# Designing a nanobody against a DUF3489 domain-containing protein

Target, a DUF3489 domain-containing protein from Alphaproteobacteria: MKKPISKAKRLSKKDQLLGMLRRKNGASIAEMMKATGWQEHTVRGFLSATIRKKLGLNLCSDEATGSKRRYHVA

Starting nanobody, numbered sequentially along the chain: QVQLVESGGGLVQAGGSLRLSCAASGSISSIFMMGWYRQAPGKERELVAAINSDGGYTYYADSVKGRFTISRDNAKNTVYLQMNSLKPEDTAVYYCAAMRLVGRWPYWGQGTQVTVSS

The two are predicted to dock like this:
Amino acid sequence: MKKPISKAKRLSKKDQLLGMLRRKNGASIAEMMKATGWQEHTVRGFLSATIRKKLGLNLCSDEATGSKRRYHVA
Amino acid sequence: QVQLVESGGGLVQAGGSLRLSCAASGSISSIFMMGWYRQAPGKERELVAAINSDGGYTYYADSVKGRFTISRDNAKNTVYLQMNSLKPEDTAVYYCAAMRLVGRWPYWGQGTQVTVSS
């Protein structure tokens, strides 16, 4: 018998971050770092290279500054 | 803790449709994603579809794109999987799953059998 916690394919970090970014309130960089375990530069690289360039999505942010800035995909 | 109760499975002819439901209860405010996995005999459990908390993001496995639609009713804390154009290859036990944003252990339902006869 397998353990009560079964091993199954998890959502990728990409899909987890897309799930965060396509929420009404989006996500801050810190929240994305916590969810993925990534460093800040890795999260920012993902936003630019994957979200904006590869996927061609409209990444927006609010008026907040620094660590409080929230990003979302329109 | 989170409890997930699936319903809607059964026997259907190829080309037919079924709608699965998954009602969530308990400590549900922290659930980030809900979705459906399936496991056919002799195969590994695979992610079929998922939806985020407000419905703004959906995921579909390539094998079901265009045939299956995931949706949710937040007033009822219920997620649905509409399965159209069913094929014998869709035969499996379907499991509802819920994930928190932080943490590694999805919550699982008991599973519901879907059998598609040719």

Every structure and outcome here is a computer prediction, not a laboratory measurement.

## 1. F32Y+G56D+Y57H+L101I

In the starting nanobody, our reference, F32 (CDR1) packs on target G19 and M20, and L101 (CDR3) on M20. In CDR2, G56 grazes target R22, while Y57 hydrogen-bonds to D15 and lies against D15, L18, G19 and R22. These substitutions probably impair binding severely, by the model's estimate. No reliable pose emerges, so we cannot single out a cause. The reference stays.

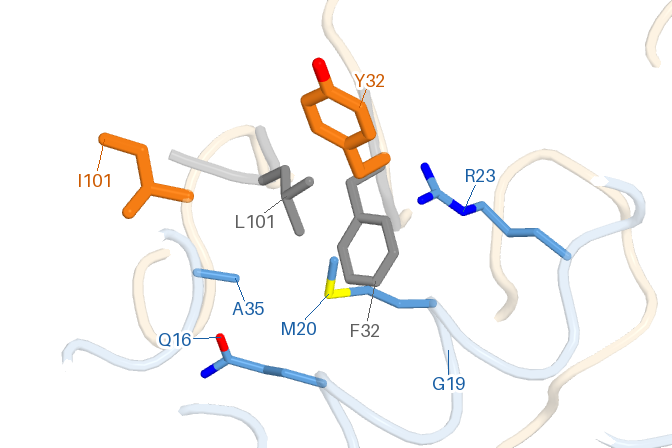
F32Y and L101I on the reference pose near target G19 and M20, with old side chains gray, new ones orange and target residues blue. Here and below, any dashes link polar atoms that lie close in one sampled model; the text goes by what most predictions agree on, which may be fewer bonds.

## 2. F32V+Y57N+L101K+R104K

Three of those binder positions change again, along with R104 (CDR3), whose backbone hydrogen-bonds to target R10. In a word, the prediction is worse, and by far. The model cannot place the variant confidently, perhaps because two aromatic rings are gone and a charge now faces target M20.

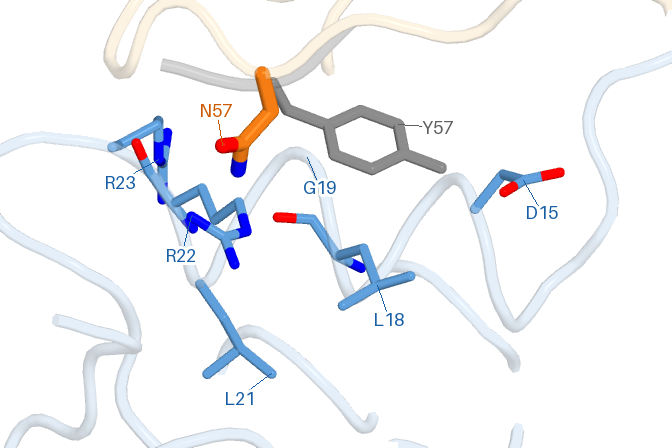
Y57N on the reference pose near target D15, L18 and R22.

## 3. N52Q+Y57I

Binder N52 (CDR2) hydrogen-bonds to the backbone of target G19, on the helix that Y57 covers. Model output: greatly impaired binding, with no trustworthy pose. Glutamine may overreach the backbone partner, and isoleucine cannot offer tyrosine's hydrogen bond.

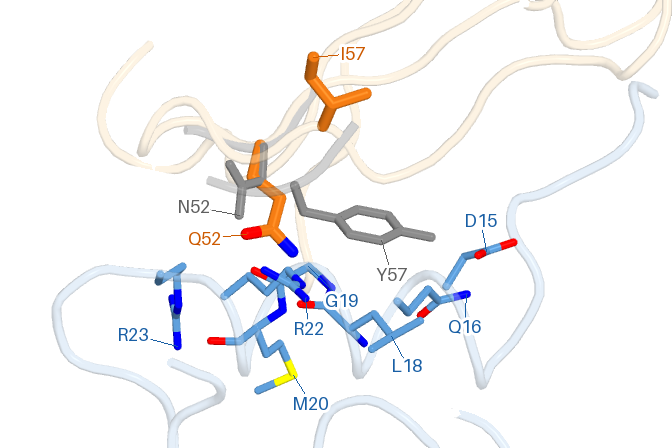
Y57I and N52Q on the reference pose near target D15, G19 and R22.

## 4. N52T+D54Y

Besides N52, this variant replaces binder D54 (CDR2), which packs on target R23 and hydrogen-bonds to the K24 backbone. The pair probably weakens predicted binding a great deal. The pose becomes uncertain; losing two polar anchors in one loop could explain it.

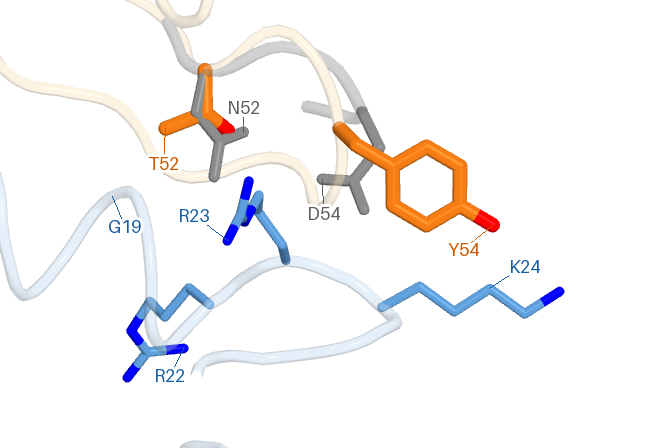
D54Y and N52T on the reference pose near target G19, R23 and K24.

## 5. Y59L+R104E

Binder Y59 (CDR2) rests on target L11, and R104 holds its positive charge near target R10. Summed up in a word, the prediction is better, and this becomes the reference. L59 touches L11 and D15, while E104 only brushes R10. Relief of charge repulsion is a plausible reason, although the leucine may contribute.

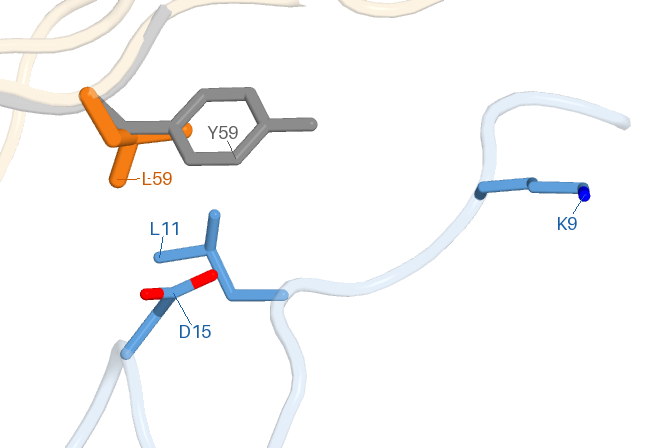
Y59L beside target L11 and D15.

## 6. S53K+L59G

Binder S53 (CDR2) skims target R23, and L59 packs on L11 and D15. Model output: much poorer binding and no dependable pose, so the reference stays. Lysine may be repelled by R23, and glycine may loosen the binder's strand.

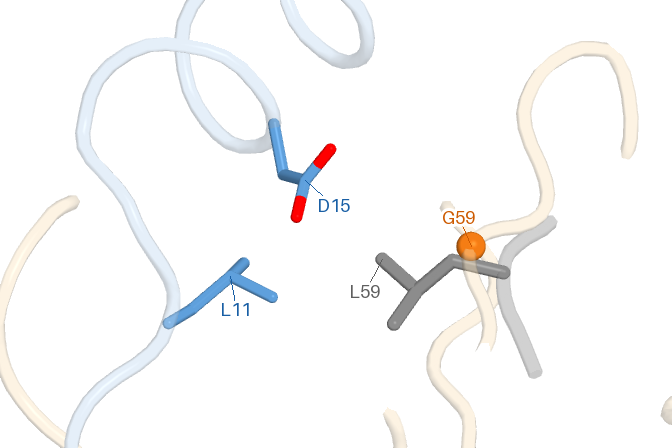
L59G beside target L11 and D15.

## 7. F32Y+S53P+Y57G+M99L

Binder F32 and S53 both reach target R23, Y57 covers the helix, and M99 (CDR3) packs on L11. Predicted binding probably suffers badly. No convincing pose remains. Removing the whole Y57 side chain is one suspect among four.

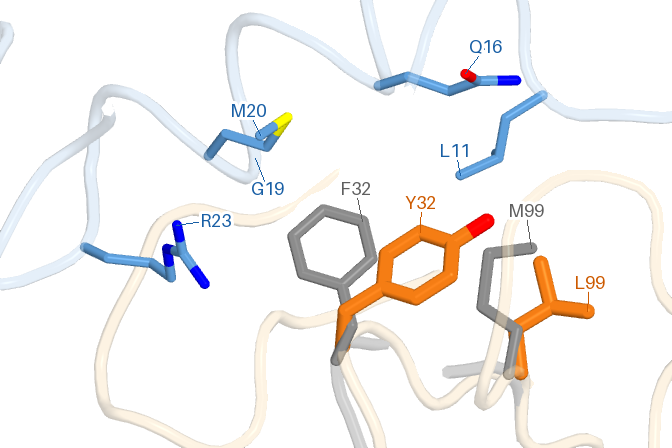
F32Y and M99L on the reference pose near target L11, G19 and M20.

## 8. M33F+G56I

Binder M33 (CDR1) packs on target L11, and the G56 backbone now hydrogen-bonds to R22. The one-word prediction is worse, so neither is kept. F33 reaches L11, D15 and G19, and I56 packs on R22 without the hydrogen bond. Extra contact apparently does not repay the lost bond or added bulk.

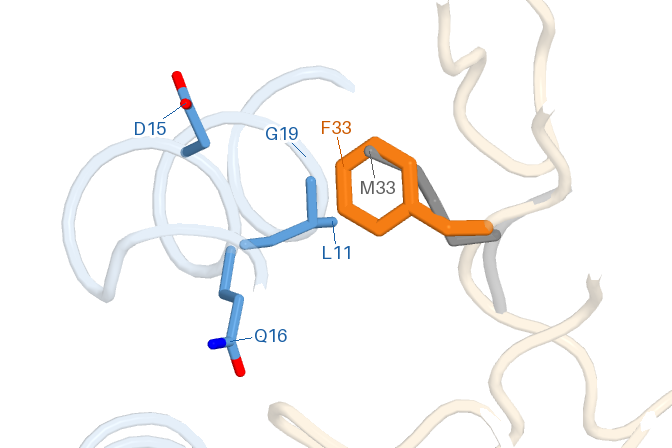
M33F beside target L11, D15 and G19.

## 9. M34V+D54E+L59A+V102L

Binder M34 (CDR1) has no lasting target contact. D54 holds target R23 and K24, L59 touches L11 and D15, and V102 (CDR3) meets K34. Model output: improved binding, giving a new reference. E54 and L102 keep the same partners, V34 stays out of contact, and A59 just grazes D15. These contacts do not explain the gain.

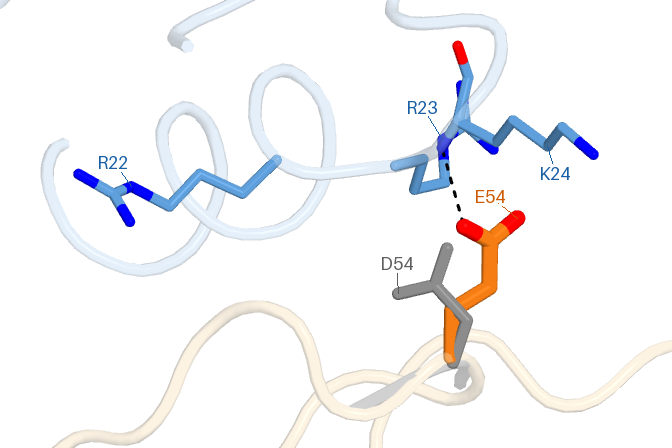
D54E beside target R22, R23 and K24.

## 10. F32V+G56E+Y57H+G103H

Binder F32 packs on target Q16, G19 and M20, with Y57 on the same helix. G56 brushes R22, and G103 (CDR3) brushes R10 and Q16. The set probably costs a great deal of predicted affinity. The pose is unresolved, perhaps because valine and histidine cover the helix poorly. The reference stays.

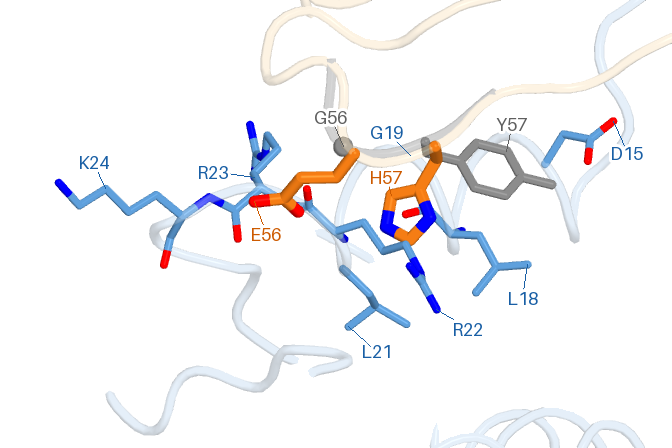
Y57H and G56E on the reference pose near target D15, L18 and R22.

## 11. N52D+Y57F+A59Y+L102S

Binder N52 bonds to the target G19 backbone and Y57 to D15, while A59 grazes D15 and L102 packs on K34. Put briefly, the prediction is far worse, with no secure pose. Aspartate and phenylalanine preserve shape but remove hydrogen-bond donors, which may matter, though two other substitutions cloud the comparison.

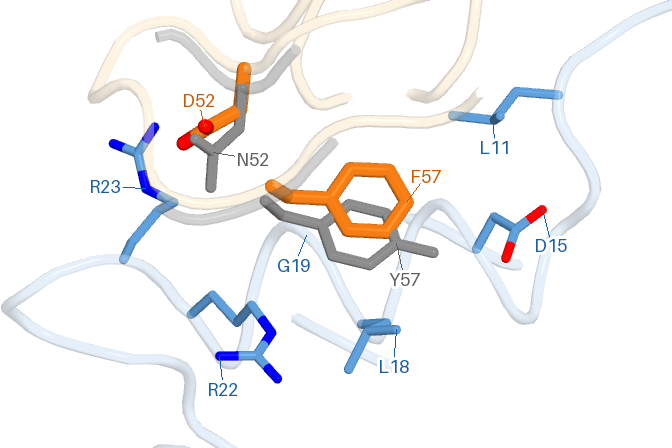
Y57F and N52D near target D15, G19 and R22.

## 12. F32H+E54D+G56L+Y57R

Binder F32 and Y57 lie on the target helix, G56 skims R22, and E54 holds R23 and K24. Model output: sharply reduced binding, without a credible pose. Aspartate 54 served in earlier references, so suspicion falls on the others, including an arginine placed near target R22.

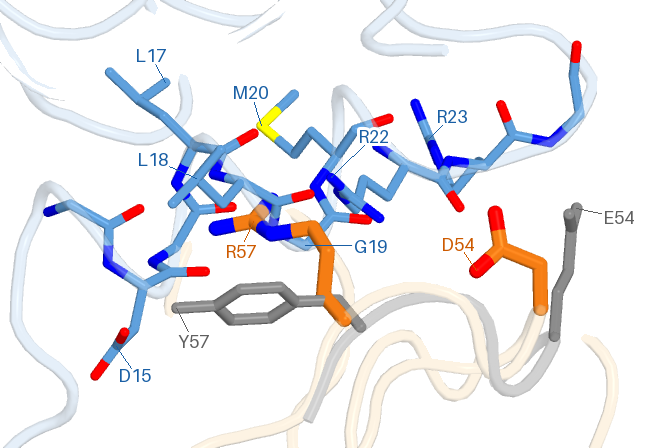
Y57R and E54D on the reference pose near target D15, R22, R23 and K24.

## 13. W105F+P106S

In the binder's CDR3, W105 packs on target L11 and P106 makes no steady contact. The pair probably improves binding, by the model's estimate, and becomes the reference. F105 packs on K9 and L11, and its backbone hydrogen-bonds with K9, including a backbone-to-backbone bond. S106 grazes K9.

Elsewhere, binder Y37 moves its hydrogen bond from the target K9 backbone to that of A8, W108 gains K9, L102 gains A35, and N52 loses its packing on G19. A smaller ring and a freer backbone may together let CDR3 settle against K9.

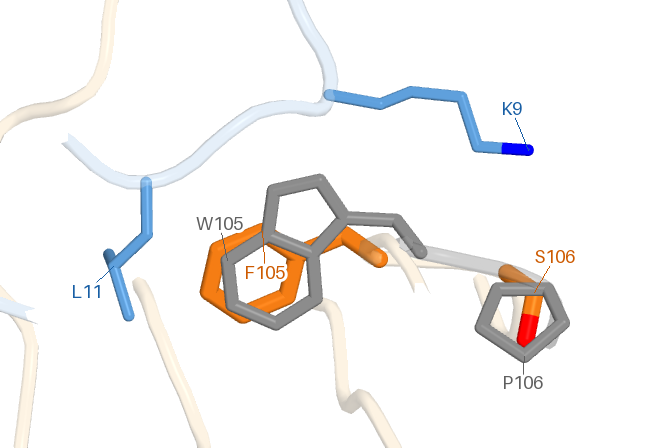
W105F and P106S beside target K9 and L11.

## 14. F32N+E104G

Binder F32 packs on target G19 and M20, and E104 now on K9. My short summary of the prediction is much worse, so the reference stays. N32 only skims the helix and G104 loses contact. Binder Y37 lets go of target A8, and N52 loses a bond to the R22 backbone, despite some new packing by L47 and N52. The lost ring and lost acid may both matter.

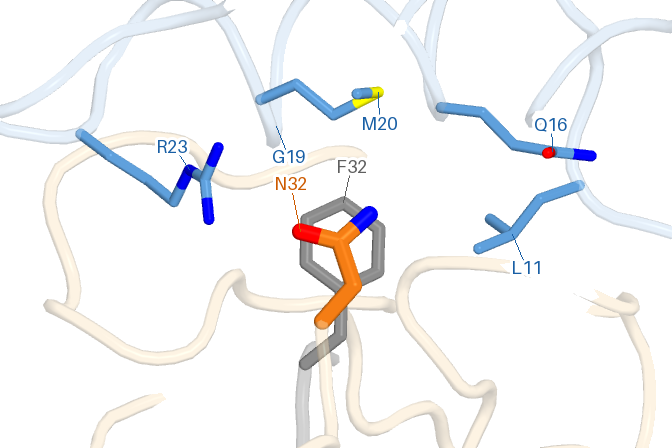
F32N beside target Q16, G19, M20 and R23.

## 15. E54R+Y57I

Binder E54 sits against target R23 and K24, and Y57 bonds to D15. Model output: heavily impaired binding, with the pose undetermined. Arginine brings positive charge to a positive loop, and isoleucine removes the ring and hydroxyl; either could be responsible.

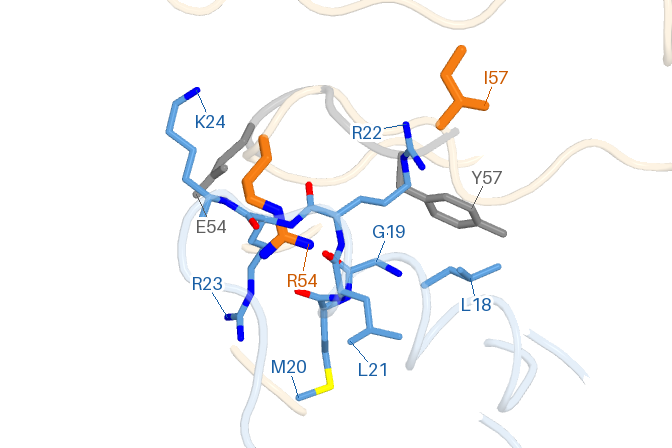
Y57I and E54R on the reference pose near target L18, R22, R23 and K24.

## 16. N52M+F105N

Binder N52 hydrogen-bonds to the backbones of target G19 and R22, while F105 engages K9 and L11. Predicted binding probably drops steeply. No firm pose is found. Methionine cannot reproduce the amide's bonds, and asparagine offers L11 little nonpolar surface.

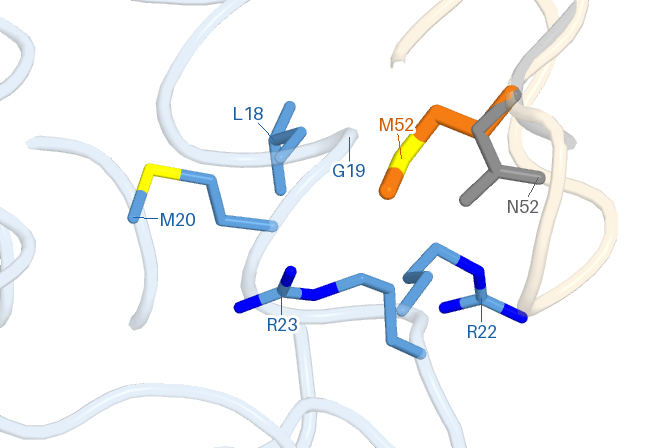
N52M on the reference pose near target G19 and R22.

## 17. A59L+L101G

Binder A59 grazes target D15. L101 packs on M20, and its backbone bonds to Q16. In one word, the prediction is worse. L59 packs on D15, but G101 loses contact and the pose shifts, with L102 leaving target K34 for M20. Leucine 59 served in an earlier reference, so the missing side chain at 101 is the likelier cause.

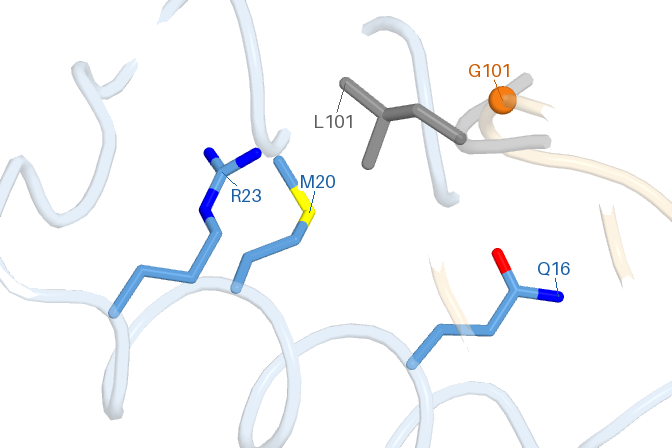
L101G beside target Q16, M20 and R23.

## 18. V34M+E54D+R100K+F105W

Binder V34 and R100 (CDR3) make no steady contact, E54 holds target R23 and K24, and F105 engages K9 and L11. Model output: far weaker binding. D54 keeps the K24 bond but loses R23, and W105 touches only L11. Binder Y37 bonds to target K9 instead of A8, and L102 loses A35. This reverses several changes seen in variant 13, suggesting that phenylalanine matters.

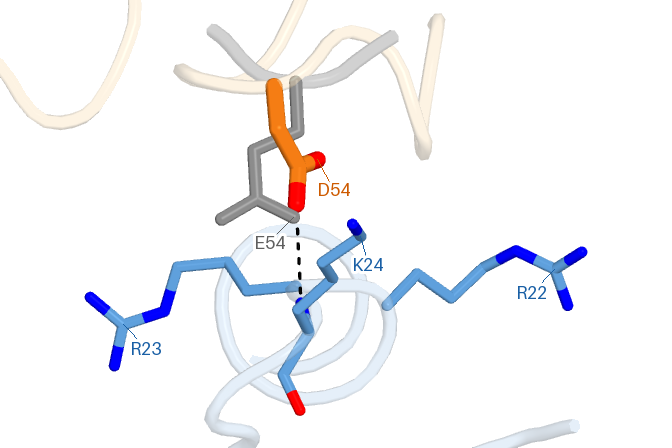
E54D beside target R22, R23 and K24.

## 19. A59I+F105T

Binder A59 lightly touches target D15, and F105 holds K9 and L11. The pair probably lowers predicted affinity greatly, and the reference stays. I59 packs on D15, but T105 makes no steady contact and the pose shifts. Binder Y37, L101 and W108 lose interactions with target A8, Q16 and K9, respectively. The ring may support this whole edge of the interface.

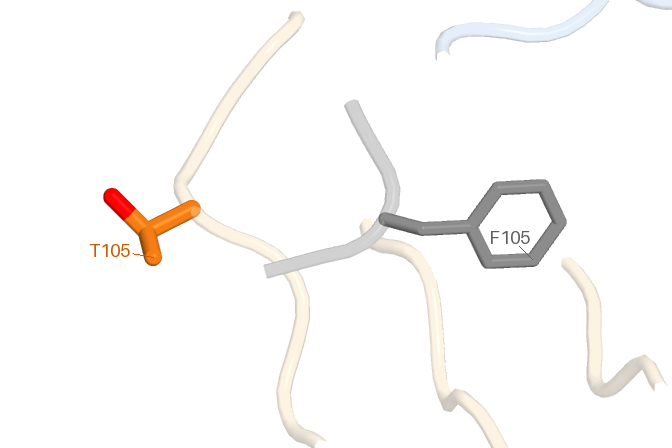
F105T, with the reference binder laid onto the new pose and no target residue near enough to draw.

## What this target wants

The best design is variant 13: QVQLVESGGGLVQAGGSLRLSCAASGSISSIFMVGWYRQAPGKERELVAAINSEGGYTAYADSVKGRFTISRDNAKNTVYLQMNSLKPEDTAVYYCAAMRLLGEFSYWGQGTQVTVSS

It carries M34V+D54E+Y59A+V102L+R104E+W105F+P106S. Its modelled interface is confident, and its predicted binding is far better than the starting nanobody's.

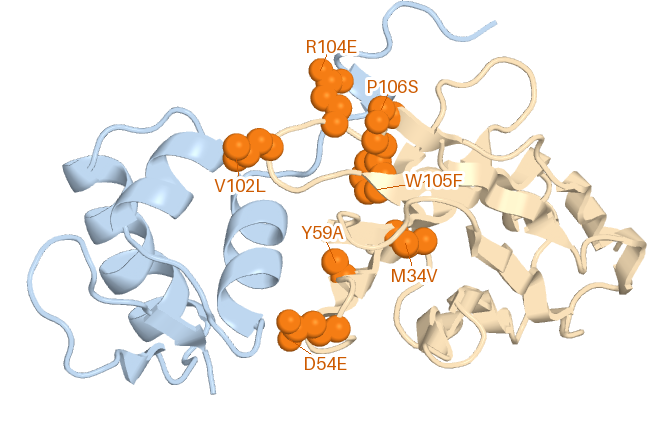
The final complex, with the target pale blue, the binder pale orange and side chains that differ from the start as orange spheres.

On the target helix, the predictions favor binder Y57, with a ring for packing and a hydroxyl for D15, and N52, a short amide that bonds to the backbone. Every variant replacing either loses a reliable pose, though neither is ever changed alone. Nonpolar F32 and L101 cover target M20, and L102 meets K34 and A35.

Around target A8, K9 and L11, they favor phenylalanine at binder position 105, accompanied by S106 and supported by M33, M99 and the framework residues Y37 and W108. Near the target's lysines and arginines, they favor glutamate at binder positions 54 and 104. Position 59 can be as small as alanine.

Since substitutions always come in groups, these preferences are inferences. The predictions argue against positive charge facing target R10 or R23, added bulk at binder positions 33 and 56 together, and small or polar replacements for F32, L101 and F105.